Scientist: The problem at this site is mixed chemistry. The surface offers greasy side chains, valine, isoleucine, tyrosine, phenylalanine and proline, but glutamates are scattered among them, and lysine and arginine sit close by. A binder has to cover the greasy parts without stranding the charges. The target is the PaaD subunit of the ring-1,2-phenylacetyl-CoA epoxidase from Thermoactinomycetaceae, and the starting binder is a small protein that docks through two helices.

Target sequence: MTQTHNGKPEQERFYQILDEVKDPEIPVISIVEMGMVHQITVEGEMIWVQVMPTFLGCPALEMIGNSIRERMLEESDLEEVFVEFIRDPLWSSERITPIGREKLAGFGLATPSMDRLGQVECPYCQLSGTSLVNLFGSTACRSIYYCRSCKEPFEAMKPI

Starting binder: NPMKLAMAHYLLRRVNMAIRSTQAAYNARKKHPDKETEILKEIIKELMKMKREVLMMIVELNQ

Colleague: Every pose and every outcome we discuss is computed, not measured, so whether any of these designs really binds is unknown.

Scientist: The first step puts lysine in place of Gln23, on the first helix, and methionine in place of Leu55, on the second. Does this variant bind more tightly or more loosely than the starting design?

Colleague: Much more loosely, by prediction. Gln23 lies on the target's Pro27 and Val28, and Leu55 covers its Ile144, Pro153 and Phe154. With both mutations the model finds no pose it trusts, so the contacts can't say which one hurts. The starting design stays the working design.

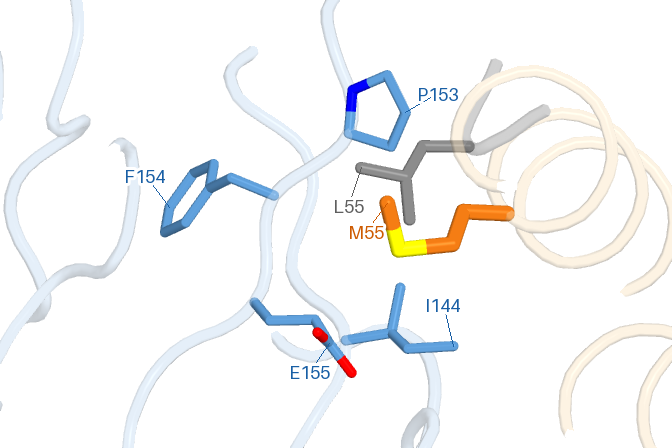
Methionine in place of Leu55 (orange, old side chain gray), near the target's Ile144, Pro153, Phe154 and Glu155 (blue). Dashes in these pictures mark polar contacts in a single prediction; the text follows the consensus of the predictions, so the two can differ.

Scientist: Next, methionine in place of Leu12 and phenylalanine in place of Leu55. Does binding survive?

Colleague: No, the model expects it to weaken badly. Leu12, on the first helix, rests against the target's Ser138, and Leu55 is on its greasy patch as before. Again no reliable pose emerges. Both replacements are greasy, so lost greasiness is not an obvious cause. The working design is unchanged.

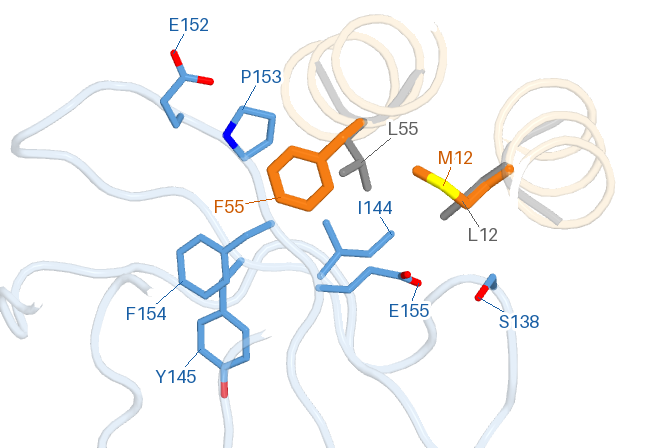
Phenylalanine in place of Leu55 and methionine in place of Leu12, laid onto the earlier pose, with target residues including Ser138, Ile144 and Pro153.

Scientist: Would glutamate in place of Asn27, with glutamate in place of Leu55, bind less well than the working design?

Colleague: Yes, far less well, as predicted. Asn27, near the end of the first helix, hydrogen-bonds to the backbone of the target's Pro27. No dependable pose remains. A charge set on the greasy patch under position 55 is a plausible cost, though the mutations came together. Neither is kept.

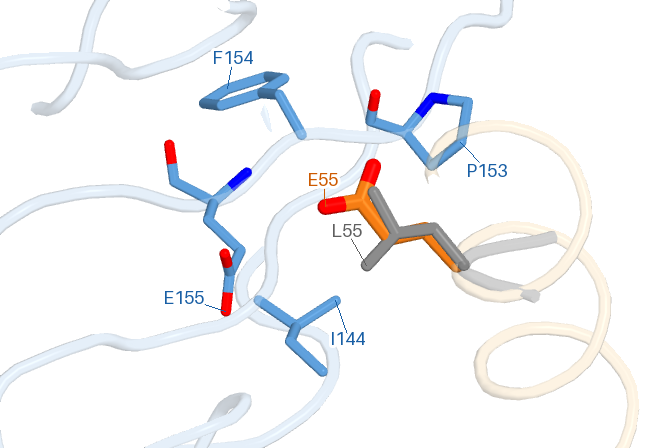
Glutamate in place of Leu55, laid onto the earlier pose, near the target's Ile144, Pro153, Phe154 and Glu155.

Scientist: Any benefit from glutamate in place of Lys51 and arginine in place of Leu55?

Colleague: None; the pair is a serious predicted liability. Lys51, on the second helix, forms a salt bridge with the target's Glu155, although the target's Arg142 is also close. Glutamate there would set like charge against Glu155, which probably hurts. The model settles on no pose, and the working design stands.

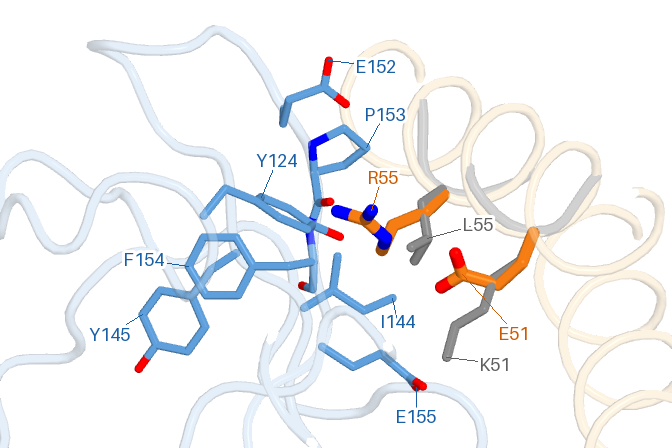
Arginine in place of Leu55 and glutamate in place of Lys51, laid onto the earlier pose, with target residues including Ile144, Pro153 and Glu155.

Scientist: Now glutamine in place of His9, early in the first helix, and leucine in place of Met56, on the second. Tighter or looser?

Colleague: Neither; predicted binding is about the same. His9 hydrogen-bonds to the target's Asn134, while Gln9 does so to the backbone of Phe136. Met56 touches the target's Tyr146 and Pro153, and Leu56 keeps only Pro153. One polar contact replacing another may explain the balance. The pair is not carried forward.

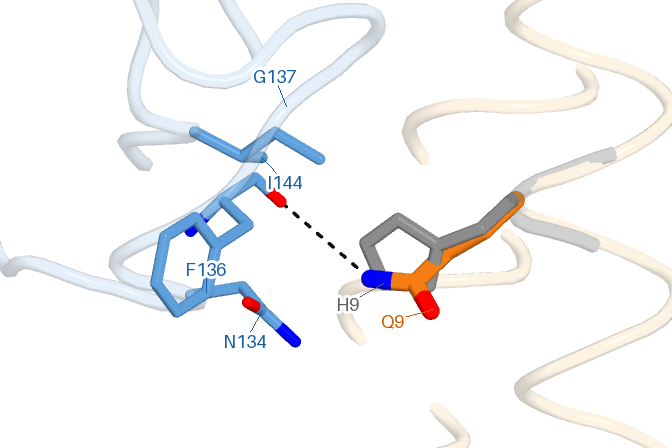
Glutamine in place of His9, near the target's Asn134, Phe136, Gly137 and Ile144.

Scientist: Does binding survive leucine in place of Asn27 and glutamine in place of Asn62, near the end of the second helix?

Colleague: Yes, and it is predicted to improve. Leu27 gives up the hydrogen bond to the backbone of the target's Pro27 but packs against Pro27 and Val28. Asn62 touches only the target's Val133; Gln62 also reaches Asn134 and hydrogen-bonds to it, perhaps because it is longer. The credit can't be divided. Both mutations enter the working design.

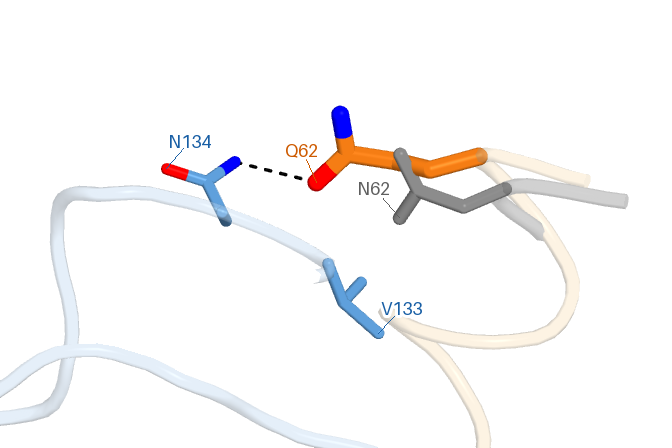
Glutamine in place of Asn62, near the target's Val133 and Asn134.

Scientist: Would valine in place of Leu27, with tryptophan in place of Ile58 on the second helix, bind less well?

Colleague: Yes, less well by prediction. Val27 swaps the target's Pro27 for Lys22 while keeping Val28. Ile58 sits on the target's Ile144; Trp58 spreads onto Asn134 and Gly137 too. Yet Leu12 loses Gly137 and Asn16 loses its packing on Ser138, so the bulky ring may be crowding its neighbours. Leu27 and Ile58 stay.

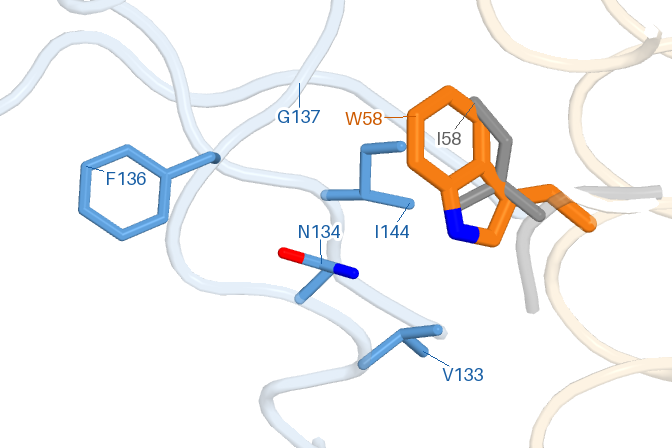
Tryptophan in place of Ile58, with target residues including Asn134, Gly137 and Ile144.

Scientist: Any benefit from isoleucine in place of Ala24, on the first helix, and methionine in place of Gln62?

Colleague: No, a predicted loss. Ala24 hardly meets the target's Pro27, and Ile24 packs on it properly. Met62 still lies on Val133 and Asn134 but can't make the side-chain hydrogen bond to Asn134, a likely part of the cost. The working design keeps Ala24 and Gln62.

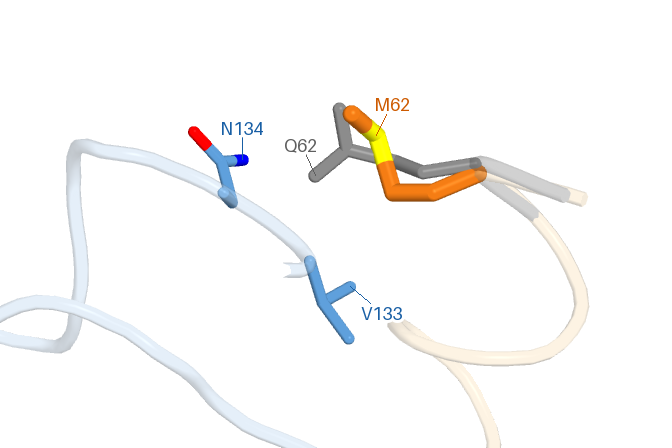
Methionine in place of Gln62, near the target's Val133 and Asn134.

Scientist: Asparagine in place of His9 and glutamine in place of Lys51: tighter or looser?

Colleague: Much looser, the model predicts. His9 now touches the target's Phe136 as well as bonding to Asn134, and Lys51 still pairs with Glu155. The variant yields no trustworthy pose. Gln51 has no charge to offer Glu155, which may matter, but Asn9 can't be cleared. Both mutations are dropped.

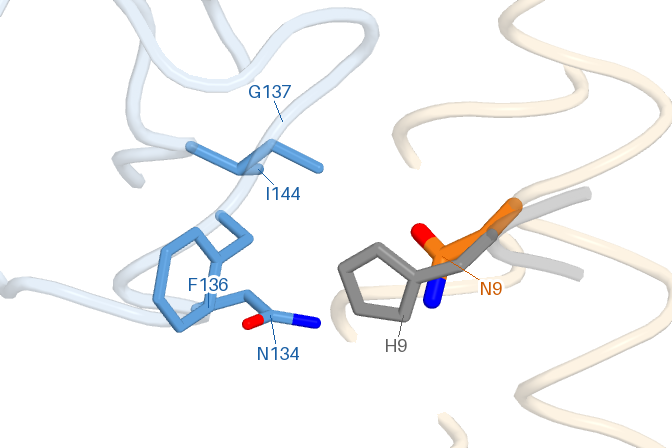
Asparagine in place of His9, near the target's Asn134, Phe136, Gly137 and Ile144.

Scientist: Does binding survive isoleucine in place of Met56 and methionine in place of Gln62?

Colleague: No, it is expected to weaken severely. Ile56 keeps the target's Pro153 but loses Tyr146, and Met62 again loses the bond to Asn134. Leu56 lost Tyr146 earlier without harm in its own pair, so that contact alone is a poor explanation. The missing hydrogen bond may contribute. The working design holds.

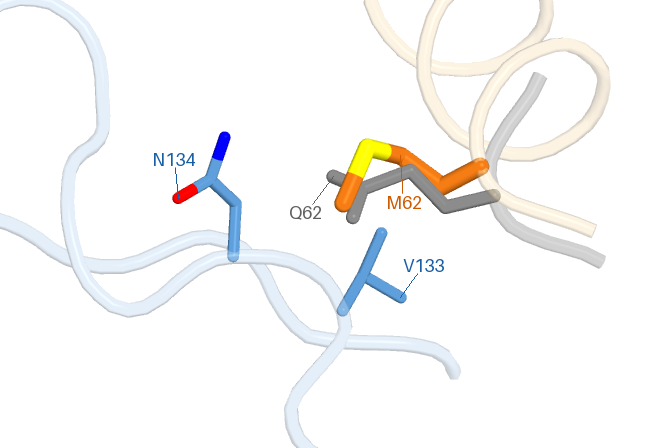
Methionine in place of Gln62, near the target's Val133 and Asn134.

Scientist: Would tryptophan in place of Gln62 and valine in place of Gln63, the final residue, bind less well?

Colleague: No, about as well by prediction. Trp62 keeps the target's Val133 but gives up Asn134 and its hydrogen bond. Gln63 only grazes Tyr146, and Val63 has no lasting contact. So that hydrogen bond isn't indispensable; the ring's greasy surface may compensate. The pair isn't adopted.

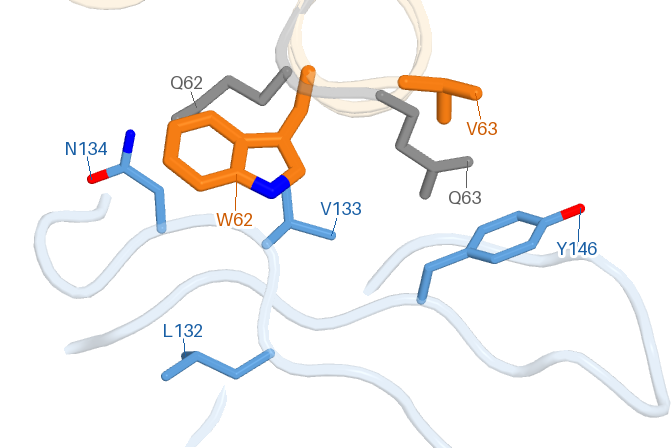
Tryptophan in place of Gln62 and valine in place of Gln63, near the target's Leu132, Val133, Asn134 and Tyr146.

Scientist: Any benefit from tyrosine in place of Gln23 and asparagine in place of Gln62?

Colleague: None; a large predicted loss. Gln23 touches the target's Pro27 and Phe107, and Tyr23 takes Val28 and Phe107 instead. Asn62 is back to Val133 alone. Leu27 also loses Pro27, and Leu55 loses Glu155. The shorter Asn62 may be part of the trouble, but the pair leaves Tyr23 unjudged. The working design remains.

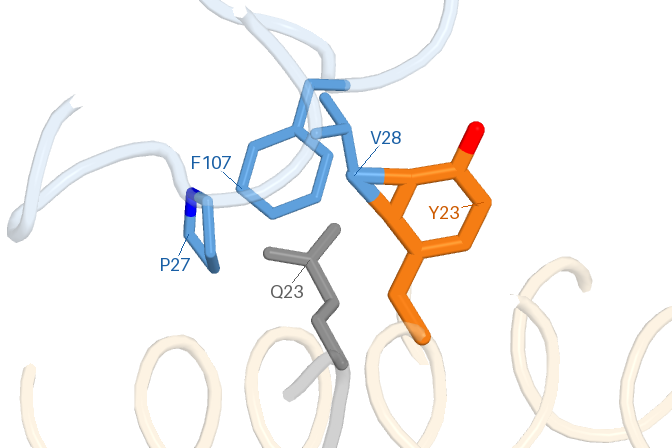
Tyrosine in place of Gln23, near the target's Pro27, Val28 and Phe107.

Scientist: Tyrosine in place of Gln23 again, now with asparagine in place of Leu27. Tighter or looser?

Colleague: Tighter, by prediction. Tyr23 packs on the target's Pro27 and Val28, and Asn27 regains its hydrogen bond to the backbone of Pro27 while touching Lys22. An aromatic ring on proline and valine, beside a polar residue that bonds to backbone, is a plausible fit. It comes despite Lys30 and Lys31 nearing the target's Lys22 and Arg71. Both mutations join the working design.

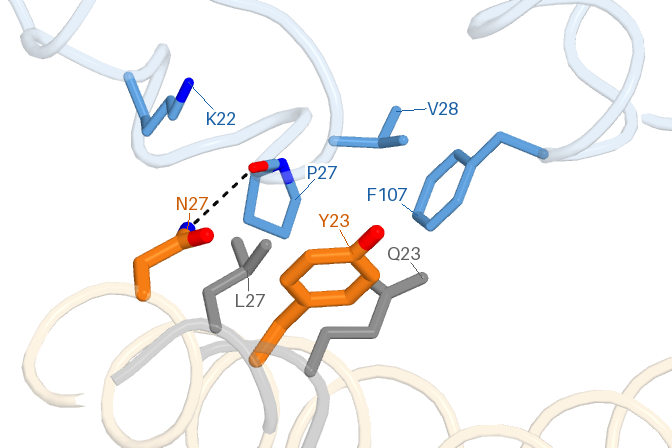
Tyrosine in place of Gln23 and asparagine in place of Leu27, near the target's Lys22, Pro27, Val28 and Phe107.

Scientist: Does binding survive asparagine in place of Leu12 and leucine in place of Arg52, on the second helix?

Colleague: No, the prediction is a steep loss. Leu12 packs on the target's Gly137 and Ser138; Arg52 forms a salt bridge with Glu152 and lies on Pro153. No credible pose survives. Leu52 can't pair with Glu152, a likely cost, but Asn12 may share the blame. Leu12 and Arg52 stay.

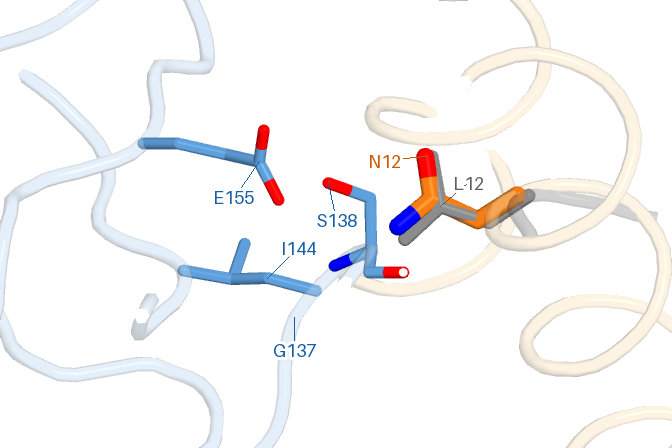
Asparagine in place of Leu12, laid onto the earlier pose, near the target's Gly137, Ser138, Ile144 and Glu155.

Scientist: Would phenylalanine in place of His9, with serine in place of Gln62, bind less well?

Colleague: No, about as well, as modelled. His9 rests on the target's Phe136; Phe9 covers Asn134, Gly137 and Ile144. Gln62 hydrogen-bonds to Asn134 and to the backbone of Val133, whereas the small Ser62 merely brushes Val133. The larger greasy contact at 9 may offset the loss at 62. The working design doesn't change.

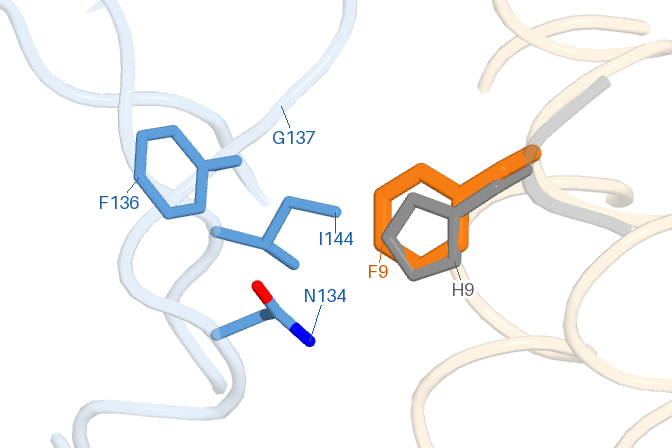
Phenylalanine in place of His9, near the target's Asn134, Phe136, Gly137 and Ile144.

Scientist: Any benefit from arginine in place of Asn27 and glycine in place of Arg52?

Colleague: None; predicted binding drops sharply. Arg27 would bring positive charge towards the target's Lys22, and Gly52 has no side chain to pair with Glu152. Either could hurt, and with no pose to rely on they can't be separated. Both are rejected.

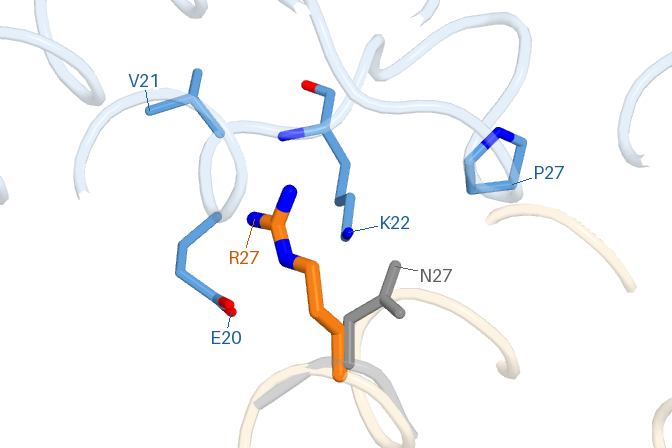
Arginine in place of Asn27, laid onto the earlier pose, near the target's Glu20, Val21, Lys22 and Pro27.

Scientist: Leucine in place of Arg13, on the first helix, and leucine in place of Asn27. Tighter or looser?

Colleague: Far looser, by prediction. Arg13 packs on the target's Ser138, and Leu13 scarcely does. Leu27 loses the hydrogen bond to the backbone of Pro27 and makes only slight contact there. Leu27 was part of an improving pair when residue 23 was glutamine, so its value may depend on its neighbours. Arg13 and Asn27 remain.

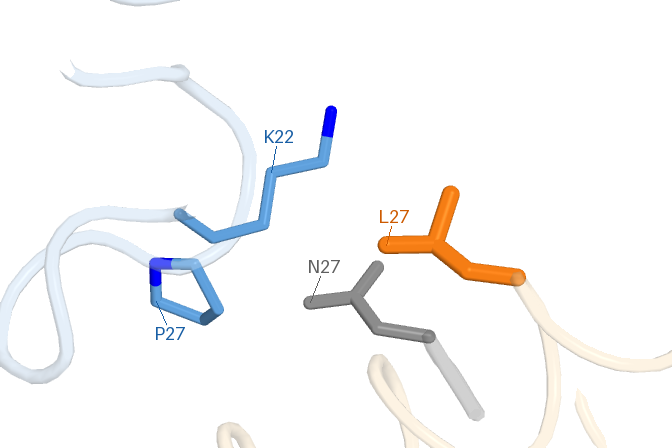
Leucine in place of Asn27, near the target's Lys22 and Pro27.

Scientist: Does binding survive glutamine in place of Leu12 and phenylalanine in place of Gln62?

Colleague: No, it is predicted to weaken greatly. Gln12 still touches the target's Gly137 and Ser138, and Phe62 still touches Val133 and Asn134, but the hydrogen bonds from Gln62 are gone. That loss may contribute, as may a polar side chain at 12. The working design is kept.

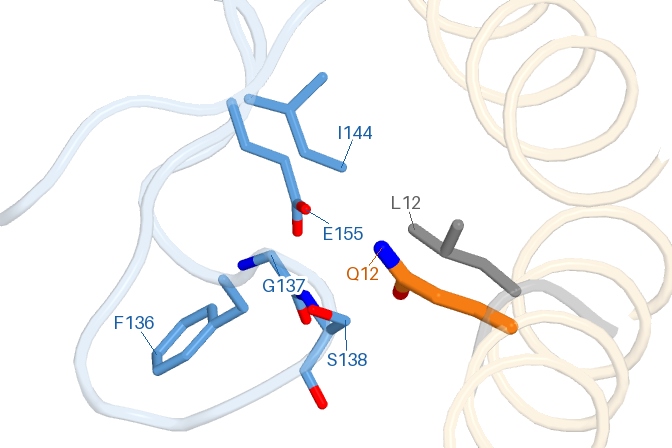
Glutamine in place of Leu12, near the target's Phe136, Gly137, Ser138, Ile144 and Glu155.

Scientist: Which design is the overall best, then?

Colleague: The one carrying tyrosine in place of Gln23 and glutamine in place of Asn62. Residue 27 is asparagine again, as at the start. It is predicted to bind far better than the starting design.

Final binder: NPMKLAMAHYLLRRVNMAIRSTYAAYNARKKHPDKETEILKEIIKELMKMKREVLMMIVELQQ

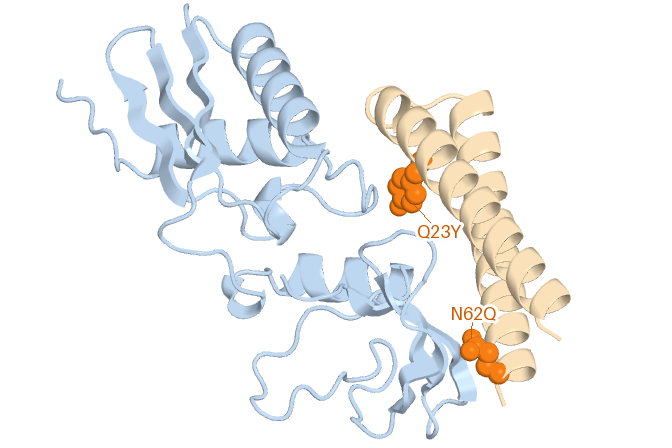
The whole final complex, target pale blue and binder pale orange, with the side chains that differ from the start as orange spheres.

Scientist: So what does this target want from a binder?

Colleague: The predictions favor a greasy core with charges placed to match. On the second helix, keep leucine at 55, over the target's Ile144 and Pro153: methionine, phenylalanine, glutamate and arginine all sat in pairs that failed badly. Keep lysine at 51 for Glu155 and arginine at 52 for Glu152, since every pair that removed either charge collapsed. Isoleucine at 58 suits Ile144, and the one pair with tryptophan there did worse.

Scientist: And the first helix?

Colleague: Leucine at 12 is favored, as pairs with methionine, asparagine or glutamine all lost heavily. Tyrosine at 23 looks good beside asparagine at 27, with the ring on Pro27 and Val28 and the asparagine bonding to backbone. Leucine at 27 depends on context.

Scientist: Where is there freedom?

Colleague: Position 9 accepts glutamine or phenylalanine in pairs that held level; asparagine appeared only in a failed pair. At 56, leucine held level, while isoleucine came in a losing pair. At 62 glutamine is the safest choice: tryptophan and serine held level in their pairs, but methionine, asparagine and phenylalanine came in losing ones.

Scientist: What should be avoided?

Colleague: Charge on the greasy patch under 55, negative charge facing Glu155, and extra positive charge near Lys22. Because the mutations came in pairs, each of these is a lead to test singly, not a settled rule.